Mutational analysis of an antibody Fv designed against prefoldin subunit beta

Target, prefoldin subunit beta from Pyrococcus horikoshii: MQNIPPQVQAMLGQLDTYQQQLQLVIQQKQKVQADLNEAKKALEEIETLPDDAQIYKTVGTLIVKTTKEKAVQELKEKIETLEVRLNALNRQEQKINEKVKELTQKIQAALRPPTAG

Starting Fv: VH: EVQLVQSGAEVKKPGESLKISCKGSGYIFTKDRIGWVRQMPGKGLEWMGIINLDDSSTRYSPSFQGQVTISADKSITTAYLQWSSLKASDTAMYYCARADISQSGYLIDLWGQGTLVTVSS VL: DIVMTQTPLSSPVTLGQPASISCRSSQSLNDYVGLRFLSWLQQRPGQPPRLLIYEADDLASGVPDRFSGSGAGTDFTLKISRVEAEDVGVYYCMQNLELPLTFGGGTKVEIK

Folding the sequences together gives this model.
């Protein structure tokens, strides 16, 4: 609409920014959730192994030997970190959704024709 | 009202054992963590470790690993900090604190009143 | 571990004047979506610490609006717009992104 008031045009720009931020949050949640699922599966598998199993992990480009005890501890720590991260992303998504809702209502009110009865 | 209430001040000698407590009231610790923080006289804050009350799992700062034991009794919503053999250098104020992990990382939003531990010969 | 560096060490101020405290982290406390894992604590003389600000600029419940936070990445600031007598104490920044949790060295605010 080429006849949009300047204040409404600014609010539409803010809305676009919030929607872009929302998409980034959703993408990050998907990545974190996938990493969390992978870590949980790895923990489940490693717990079935003997306590003296030979276990190897990837550190950057290196493959290094570790123990079952160390690997379980590291996986549990990773899982908590990812869960804490996921909780924070869920909160951020909620906050952005609230801002989008408020701004949409303001835009709708500002575009409403005068009440004529 | 949600509170963390710590056990009272202690005066001890080197080599003695000690267990101090942190009891939550007005709140069930369902998804929170209880951390312990040391403040040596005239110094800043040092994170010692944290416990998950649901499964009793702990994470220690590397500086405190093997130096103290953090434990909990979920049935009375109480966390503990314990030394098997106190040293004079353990003289400090010890705080328990709630880490709320449900929103914004490890958010420390509630602190106990502190327990002063004095270790001298 | 994430190292937190706080300046100044001491901030003597005249009653009613502003105070500004700086905190720098050894790595970014941000993520791509604007979350900032930085808190400010206040410790009045003889009292436990209390949370003042979380997520870099959100005031905790019951904290007066003369306190404000700002910053992102590795650089953060706490401001008191008009220092009152009750604001005397030590202020700490704290990162809450990852364990071990780490604190700045503290800034003592006092009336001169």
């Amino acid at each position: 609409m080429q006849n949009i008031p300047p204040q409404v045009q600014a609010m539409l720009g803010q809305l676009d920014t919030y929607q872009q931020q929302l998409q980034l949050v959703i993408q990050q949640k998907q990545k974190v959730q996938a990493d969390l699922n992978e870590a949980k599966k790895a923990l489940e598998e490693i717990e079935t192994l003997p306590d003296d199993a030979q276990i190897y992990k990837t550190v950057g480009t290196l493959i290094v030997k570790t123990t079952k005890e160390k690997a379980v501890q590291e996986l549990k720590e990773k899982i908590e970190t990812l869960e804490v991260r996921l909780n924070a992303l869920n909160r951020q998504e909620q906050k952005i959704n609230e801002k989008v809702k408020e701004l949409t209502q303001k835009i709708q009110a500002a575009l409403r024709p005068p009440t004529a009865g | 009202e949600v509170q963390l209430v710590q056990s009272g001040a202690e005066v001890k000698k080197p080599g003695e054992s000690l267990k101090i407590s942190c009891k939550g009231s007005g709140y069930i610790f369902t998804k929170d963590r209880i951390g312990w923080v040391r403040q040596m006289p005239g110094k800043g804050l040092e994170w010692m470790g944290i416990i998950n009350l649901d499964d009793s799992s702990t994470r220690y700062s590397p500086s405190f690993q093997g130096q103290v034991t953090i434990s909990a009794d979920k049935s009375i919503t109480t966390a503990y900090l314990q030394w098997s053999s106190l040293k004079a250098s353990d003289t400090a104020m010890y705080y328990c604190a709630r880490a709320d992990i449900s929103q914004s990382g490890y958010l420390i939003d509630l602190w106990g009143q502190g327990t002063l531990v004095t270790v001298s010969s | 571990d994430i190292v937190m560096t706080q300046t100044p060490l001491s901030s003597p101020v005249t009653l009613g004047q502003p105070a500004s405290i700086s905190c720098r982290s050894s790595q970014s406390l941000n993520d791509y979506v604007g979350l900032r894992f930085l808190s400010w604590l206040q410790q009045r003389p003889g009292q436990p610490p209390r949370l003042l600000i979380y997520e870099a600029d959100d005031l905790a419940s019951g904290v007066p609006d003369r306190f404000s936070g700002s910053g992102a990445g590795t650089d953060f600031t706490l401001k008191i717009s008009r220092v009152e007598a009750e604001d005397v104490g030590v202020y700490y920044c704290m990162q809450n992104l990852e364990l071990p949790l780490t604190f700045g060295g503290g800034t003592k605010v006092e009336i001169k």

Residues were numbered sequentially along each chain, not by an antibody scheme. All structures and effects on binding were computed, and none was measured.

The site was a helical surface of the target, with acidic Glu77 and Glu80 at one end, nonpolar Val84 and Ala88 in the middle, and basic Arg91 and Lys95 at the other end. In the starting model, heavy-chain Arg33 and Arg59 paired with the acidic residues, and CDR-H3 covered the middle. Light-chain CDR-L2 met the basic end, while CDR-L1 touched target Arg85 and Gln92 and reached across to Leu24 and Val25.

(1) The heavy-chain mutation Y106V replaced a CDR-H3 tyrosine that hydrogen-bonded to target Glu80 and lay against Glu80 and Val84. The change was predicted to hurt binding severely. The mutant could not be placed reliably on the target. Valine has neither the hydroxyl nor the reach of tyrosine, and presumably could not span the acidic and nonpolar parts of the site.

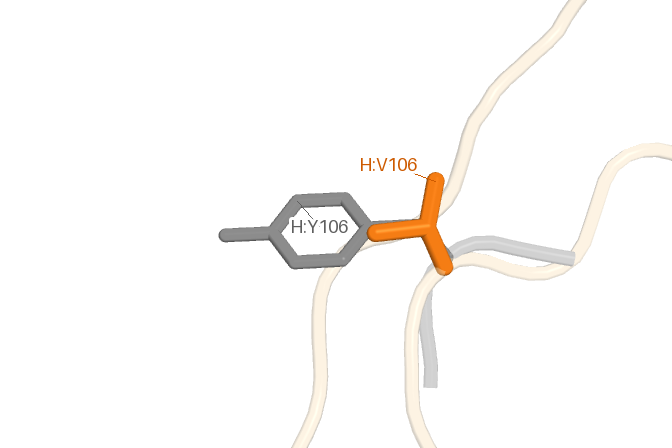
Heavy-chain Y106V, with the old binder overlaid on the new pose, the old side chain gray and the new one orange; target residues, blue in other close-ups, are too distant to appear. In every panel, a dashed line is a polar contact in that particular model; the description keeps to bonds found in a majority of the models.

(2) Heavy-chain I101N was combined with light-chain E55D. Ile101 in CDR-H3 had touched target Val84 and made a backbone hydrogen bond to Asn87, while Glu55 in CDR-L2 had formed salt bridges with target Arg91 and Lys95. Following these mutations, the Fv was expected to bind less tightly than the parent sequence, the best design so far. No dependable pose emerged. Poorer nonpolar cover of Val84, the shorter reach of aspartate, or both may have been responsible.

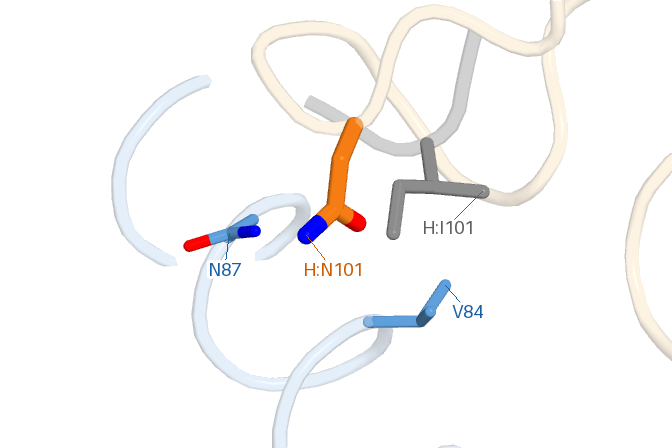
Heavy-chain I101N with target Val84 and Asn87.

(3) Heavy-chain Q103E was paired with light-chain V33I. Gln103 in CDR-H3 had hydrogen-bonded to target Arg91 and, backbone to backbone, to Ala88. Val33 in CDR-L1 had touched target Leu24 and Val25 and made a backbone hydrogen bond to Gln92. In predicted binding, the pair was a large step backward from the parent sequence. The pose was too uncertain for contacts to explain the loss.

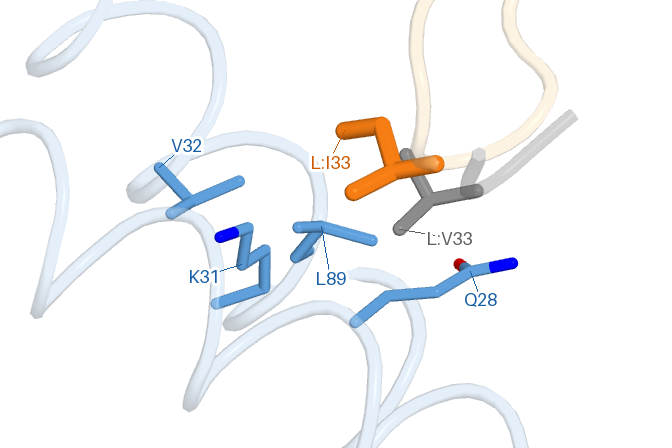
Light-chain V33I with target Gln28, Lys31, Val32 and Leu89, the old binder overlaid on the new pose.

(4) Light-chain V33I was made alone, enlarging the valine beside target Leu24 and Val25. For V33I, computed binding was lower. Isoleucine kept those neighbors and also rested on target Leu89 and Gln92. However, heavy-chain Gln103 lost its backbone bond to target Ala88, and light-chain Asp31 and Asp58 lost salt bridges to target Arg85 and Lys95, respectively. In this background, the extra bulk may have shifted the Fv.

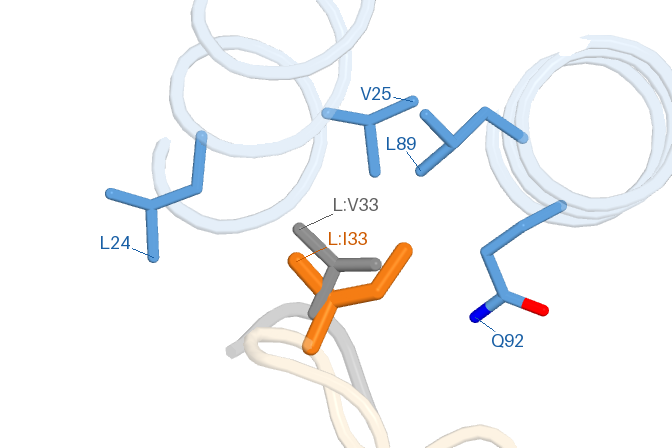
Light-chain V33I with target Leu24, Val25, Leu89 and Gln92.

(5) Heavy-chain S57L replaced a CDR-H2 serine that had no consistent contact with the target. Following S57L, the modelled complex showed improved binding, and this mutant became the parent sequence. Leucine lay across target Lys76, Glu77 and Glu80, and adjacent heavy-chain Thr58 gained a backbone hydrogen bond to target Gln73. Lysine and glutamate carry their charges on hydrocarbon stems, which probably offered leucine a surface that serine was too short to use.

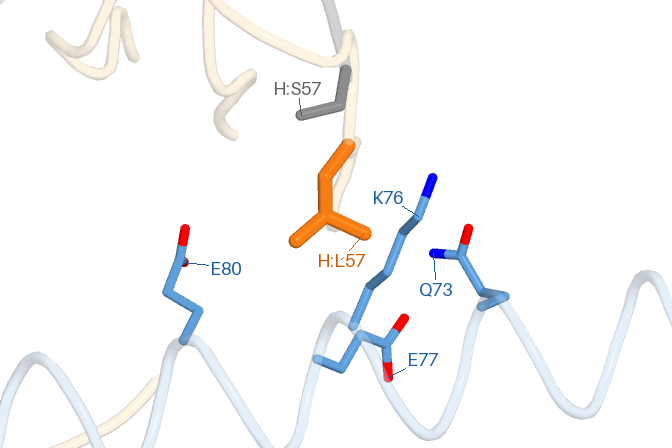
Heavy-chain S57L with target Gln73, Lys76, Glu77 and Glu80.

(6) Heavy-chain Q103Y was combined with light-chain V33I. Gln103 had bonded to target Ala88 and Arg91, and Val33 in this parent touched target Leu24, Val25 and Leu89. The mutant's predicted affinity stayed about level with the parent sequence, which was retained. Tyrosine leaned on Arg91 without either hydrogen bond, and isoleucine met target Gln21, Val25 and Ile96. The glutamine's bonds thus appeared dispensable in this combination.

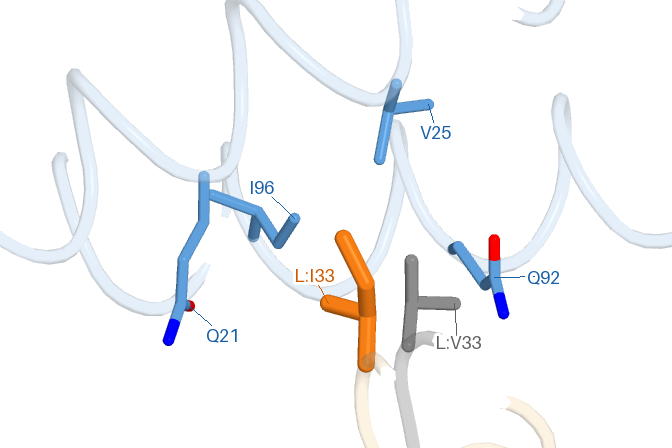
Light-chain V33I with target Gln21, Val25, Gln92 and Ile96, the old binder overlaid on the new pose.

(7) Light-chain L35D replaced a CDR-L1 leucine resting on target Ala88 and Gln92. The change was predicted to hurt binding. Aspartate formed salt bridges with target Arg91 and Lys95, but light-chain Glu55 lost its bridge to Lys95 and heavy-chain Gln103 lost its hold on Arg91. The new charge probably competed for partners that were already engaged, while giving up contact with Ala88.

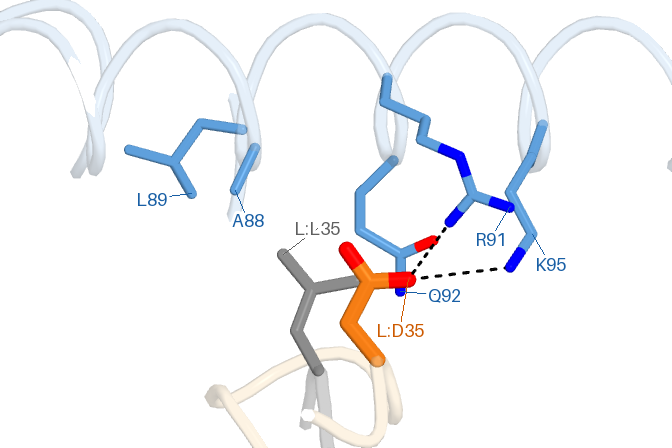
Light-chain L35D with target Ala88, Leu89, Arg91, Gln92 and Lys95.

(8) Heavy-chain R33E and R59K were introduced together. Arg33 in CDR-H1 had formed a salt bridge with target Glu80, and Arg59 in CDR-H2 with both Glu77 and Glu80. With these mutations, the Fv was expected to bind less tightly. Glu33 put a negative charge near Glu80, and Lys59 still touched Glu77 but bridged only Glu80. Either change could have weakened the match to the acidic patch.

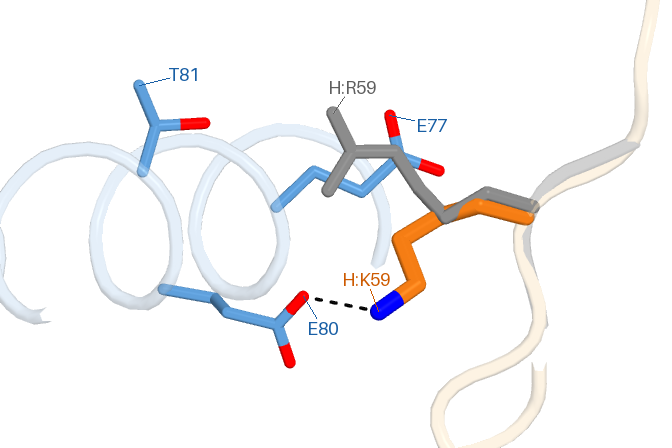
Heavy-chain R59K with target Glu77, Glu80 and Thr81.

(9) Heavy-chain G105S added a side chain to a CDR-H3 glycine that grazed target Val84 and Ala88. In computed binding, G105S was a step backward. Serine only brushed Val84, and the surrounding contacts rearranged: heavy-chain Ser104 settled on target Ala88, while heavy-chain Gln103 and light-chain Val33 and Leu35 each lost some packing. Glycine may allow a loop shape that a side chain disturbs.

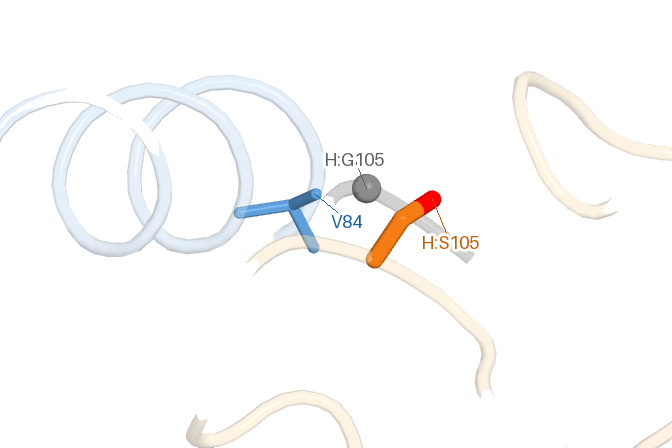
Heavy-chain G105S with target Val84.

(10) Heavy-chain R33E alone reversed the charge of the arginine paired with target Glu80. For R33E, predicted binding was essentially steady, and the parent sequence was kept. The glutamate sat near Glu80 at no evident cost, which the contacts did not explain. By comparison, the loss in mutant 8 probably arose from heavy-chain R59K, alone or through the combination.

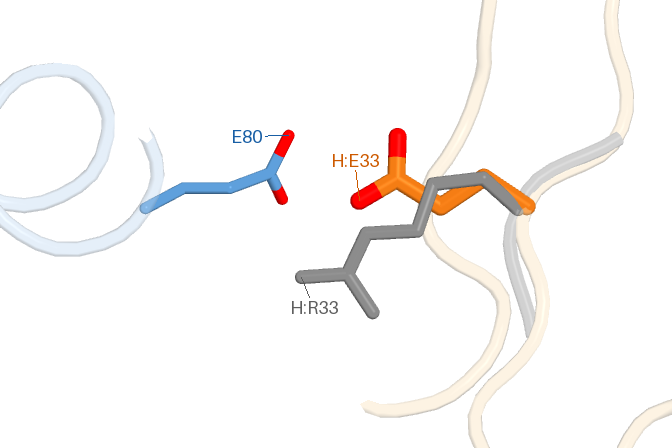
Heavy-chain R33E with target Glu80.

(11) Heavy-chain R59Y replaced the arginine that bridged target Glu77 and Glu80. Following R59Y, the modelled complex showed greatly impaired binding. Tyrosine lay against both glutamates without pairing with their charges. Heavy-chain Leu57 also lost contact with Glu77, and Thr58 lost its bond to target Gln73. Together with the lysine mutant, this suggested a need for both the charge of arginine and its broad hydrogen-bonding tip.

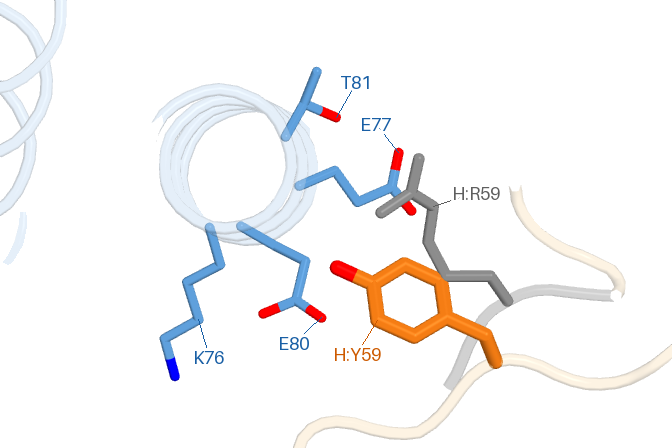
Heavy-chain R59Y with target Lys76, Glu77, Glu80 and Thr81.

(12) Light-chain G34N replaced a CDR-L1 glycine that made no stable target contact. The mutant's predicted affinity rose slightly above the parent sequence, and the mutation was carried forward. Asparagine rested on target Gln92, while light-chain Val33 exchanged target Val25 for Ala88 and light-chain Leu35 exchanged target Gln92 for Arg91. The small gain may have reflected the added contact or a resettling of the loop.

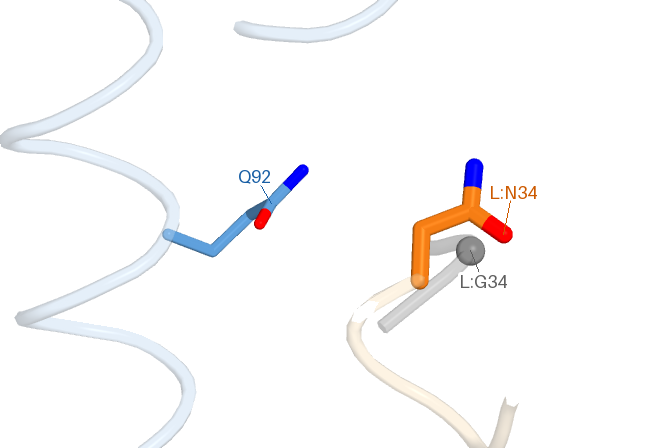
Light-chain G34N with target Gln92.

(13) Heavy-chain S104G was combined with light-chain V33I. Ser104 in CDR-H3 had only skimmed target Arg91, and Val33 now lay on target Ala88, Leu89 and Gln92. The double change was predicted to help binding slightly, and this mutant became the parent sequence. Glycine lightly touched target Val84, Asn87 and Ala88, isoleucine spanned target Gln21, Val25 and Gln92, and light-chain Tyr32 gained a hydrogen bond to target Arg85. A more flexible CDR-H3, or the earlier mutations, may have accommodated the isoleucine disfavored in mutant 4, but neither mutation could be credited separately.

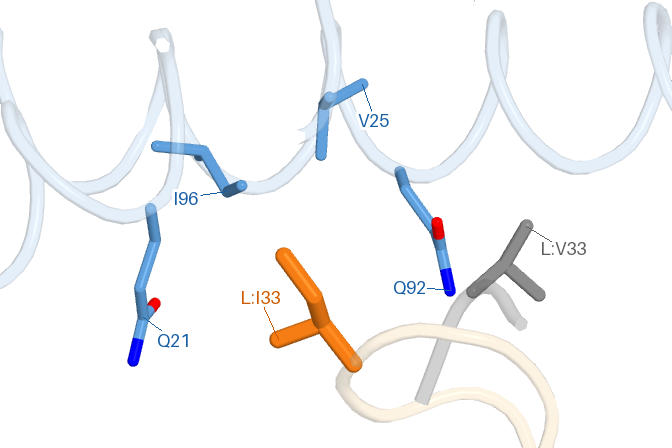
Light-chain V33I with target Gln21, Val25, Gln92 and Ile96, the old binder overlaid on the new pose.

(14) Heavy-chain D55S in CDR-H2 and light-chain D58E in CDR-L2 replaced aspartates that lacked persistent target contacts in this parent. Following these mutations, the Fv was expected to bind about as tightly as before, and neither was adopted. Ser55 made a backbone hydrogen bond to target Lys76, and Glu58 just reached target Arg91. Losses elsewhere, including the bridge from heavy-chain Arg59 to target Glu80, may have offset the gains.

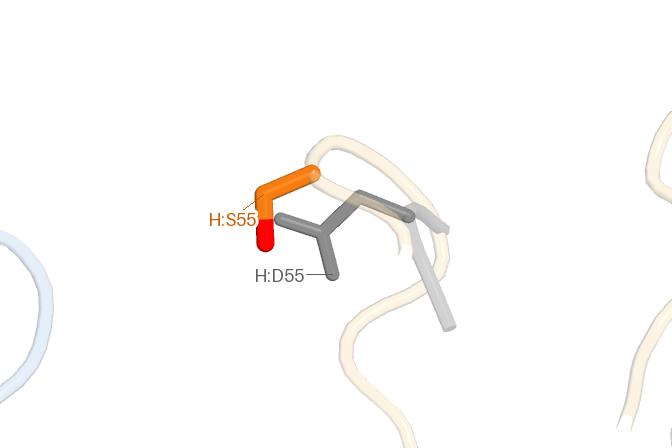
Heavy-chain D55S, with no target residue near enough to be drawn.

(15) Light-chain I33T and E55Y were made together. Ile33 had touched target Gln21, Val25 and Gln92, and Glu55 had bridged target Arg91 and Lys95. In predicted binding, the pair was neither a gain nor a loss, and it was not kept. Threonine lay on target Ala88, Leu89 and Gln92, with a backbone hydrogen bond to the last, and tyrosine rested against Arg91. These contacts may have compensated for the missing salt bridges.

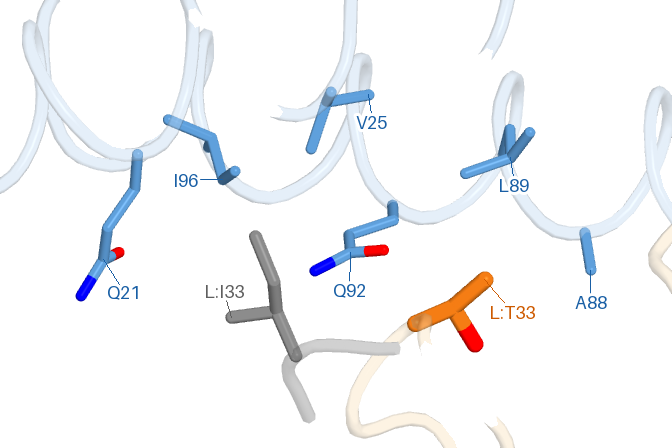
Light-chain I33T with target Gln21, Val25, Ala88, Leu89, Gln92 and Ile96.

(16) Light-chain L35N was paired with light-chain D58E. Leu35 had covered target Ala88 and Gln92, whereas Asp58 had no regular partner. For this pair, computed binding was about steady, and the parent sequence was retained. Asparagine hydrogen-bonded to the Ala88 backbone and touched target Arg91 and Gln92, while Glu58 remained unengaged. The contrast with L35D suggested that position 35 tolerated polarity better than negative charge.

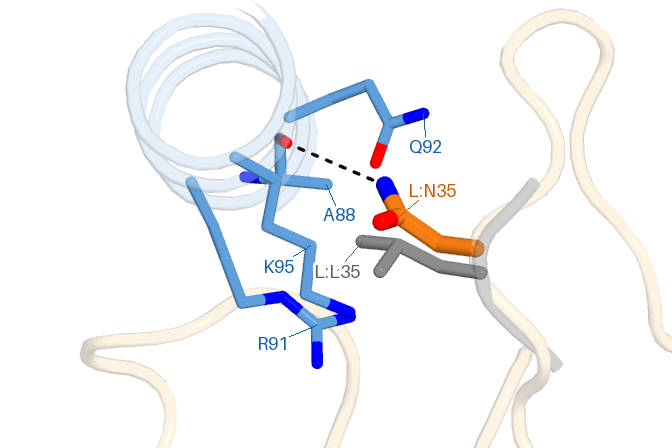
Light-chain L35N with target Ala88, Arg91, Gln92 and Lys95.

(17) Light-chain N34L replaced an asparagine that by now only grazed target Gln92. Following N34L, the modelled complex showed essentially unchanged binding, and asparagine was kept. Leucine contacted target Gln92, Lys95 and Ile96, with a backbone hydrogen bond to Lys95. Meanwhile, light-chain Tyr32 left target Arg85 for Gln21, and heavy-chain Tyr106 lost packing against target Glu80. The new contacts apparently came at the expense of existing ones.

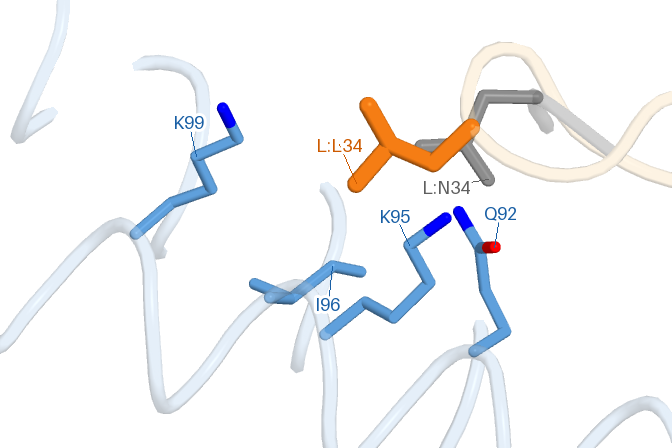
Light-chain N34L with target Gln92, Lys95, Ile96 and Lys99.

(18) Heavy-chain L57R replaced the leucine lying across target Lys76, Glu77 and Glu80. The mutant's predicted affinity sank far below the parent sequence. Arginine formed salt bridges with target Glu80 and Glu83 but packed only against Lys76. Heavy-chain Arg59 switched its bridge from Glu80 to Glu77, and heavy-chain Thr58 lost its bond to target Gln73. Nonpolar packing probably suited this position better than another positive charge crowded near Lys76 and Arg59.

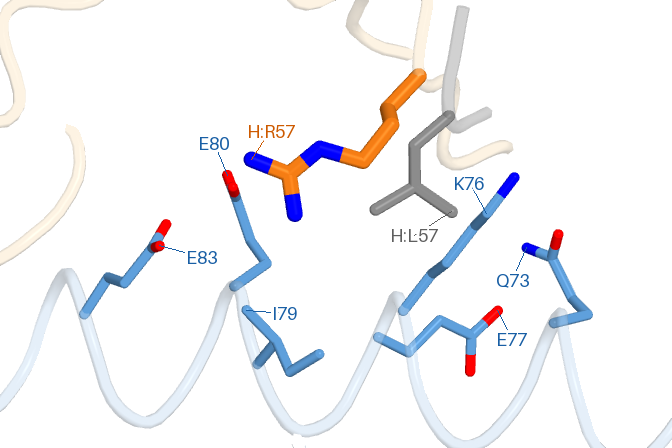
Heavy-chain L57R with target Gln73, Lys76, Glu77, Ile79, Glu80 and Glu83.

(19) Heavy-chain G105M replaced the CDR-H3 glycine in marginal contact with target Val84. The change was predicted to hurt binding. Despite its size, methionine still only brushed Val84, and light-chain Tyr32 lost its contacts with target Arg85. As with serine, the cost seemed to lie in disturbing the loop and its neighbors without adding useful packing.

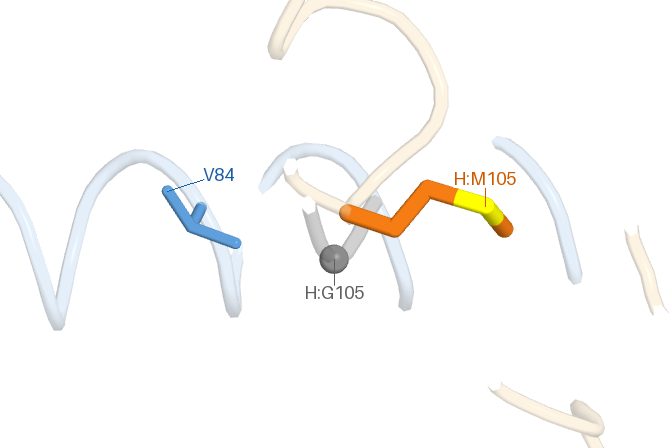
Heavy-chain G105M with target Val84.

The best design overall was mutant 13, which carried heavy-chain S57L and S104G and light-chain G34N and V33I. It was predicted to bind far better than the starting Fv, although its interface was modelled with only moderate confidence.

Final Fv: VH: EVQLVQSGAEVKKPGESLKISCKGSGYIFTKDRIGWVRQMPGKGLEWMGIINLDDSLTRYSPSFQGQVTISADKSITTAYLQWSSLKASDTAMYYCARADISQGGYLIDLWGQGTLVTVSS VL: DIVMTQTPLSSPVTLGQPASISCRSSQSLNDYINLRFLSWLQQRPGQPPRLLIYEADDLASGVPDRFSGSGAGTDFTLKISRVEAEDVGVYYCMQNLELPLTFGGGTKVEIK

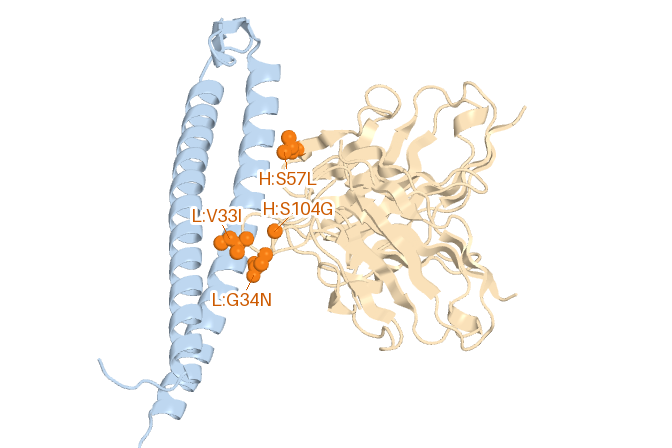
The final complex, with the target pale blue, the binder pale orange and side chains that differ from the start as orange spheres.

At the acidic end of the site, the predictions favored heavy-chain Leu57 against target Lys76, Glu77 and Glu80, with heavy-chain Arg59 supplying the countercharge. In the middle, they favored heavy-chain Tyr106, whose ring and hydroxyl served target Val84 and Glu80, next to a glycine at position 105. Heavy-chain Ile101 on target Val84 and Gln103 on target Arg91 were also retained, although neither was mutated alone.

The light chain allowed more variety. The favored arrangement placed light-chain Tyr32, Ile33 and Leu35 over the target surface from Arg85 to Gln92 and across to Val25, with asparagine or leucine at light-chain position 34. The value of Ile33 depended on its context. Light-chain Glu55 paired with the basic end but was replaceable in one double mutant, as heavy-chain Arg33 was on its own.

The predictions argued against shrinking heavy-chain Tyr106, replacing heavy-chain Arg59, adding a side chain to heavy-chain Gly105, and placing arginine at heavy-chain position 57 or aspartate at light-chain position 35. On this highly charged target, they favored added packing that preserved neighboring contacts over new salt bridges to residues that already had partners.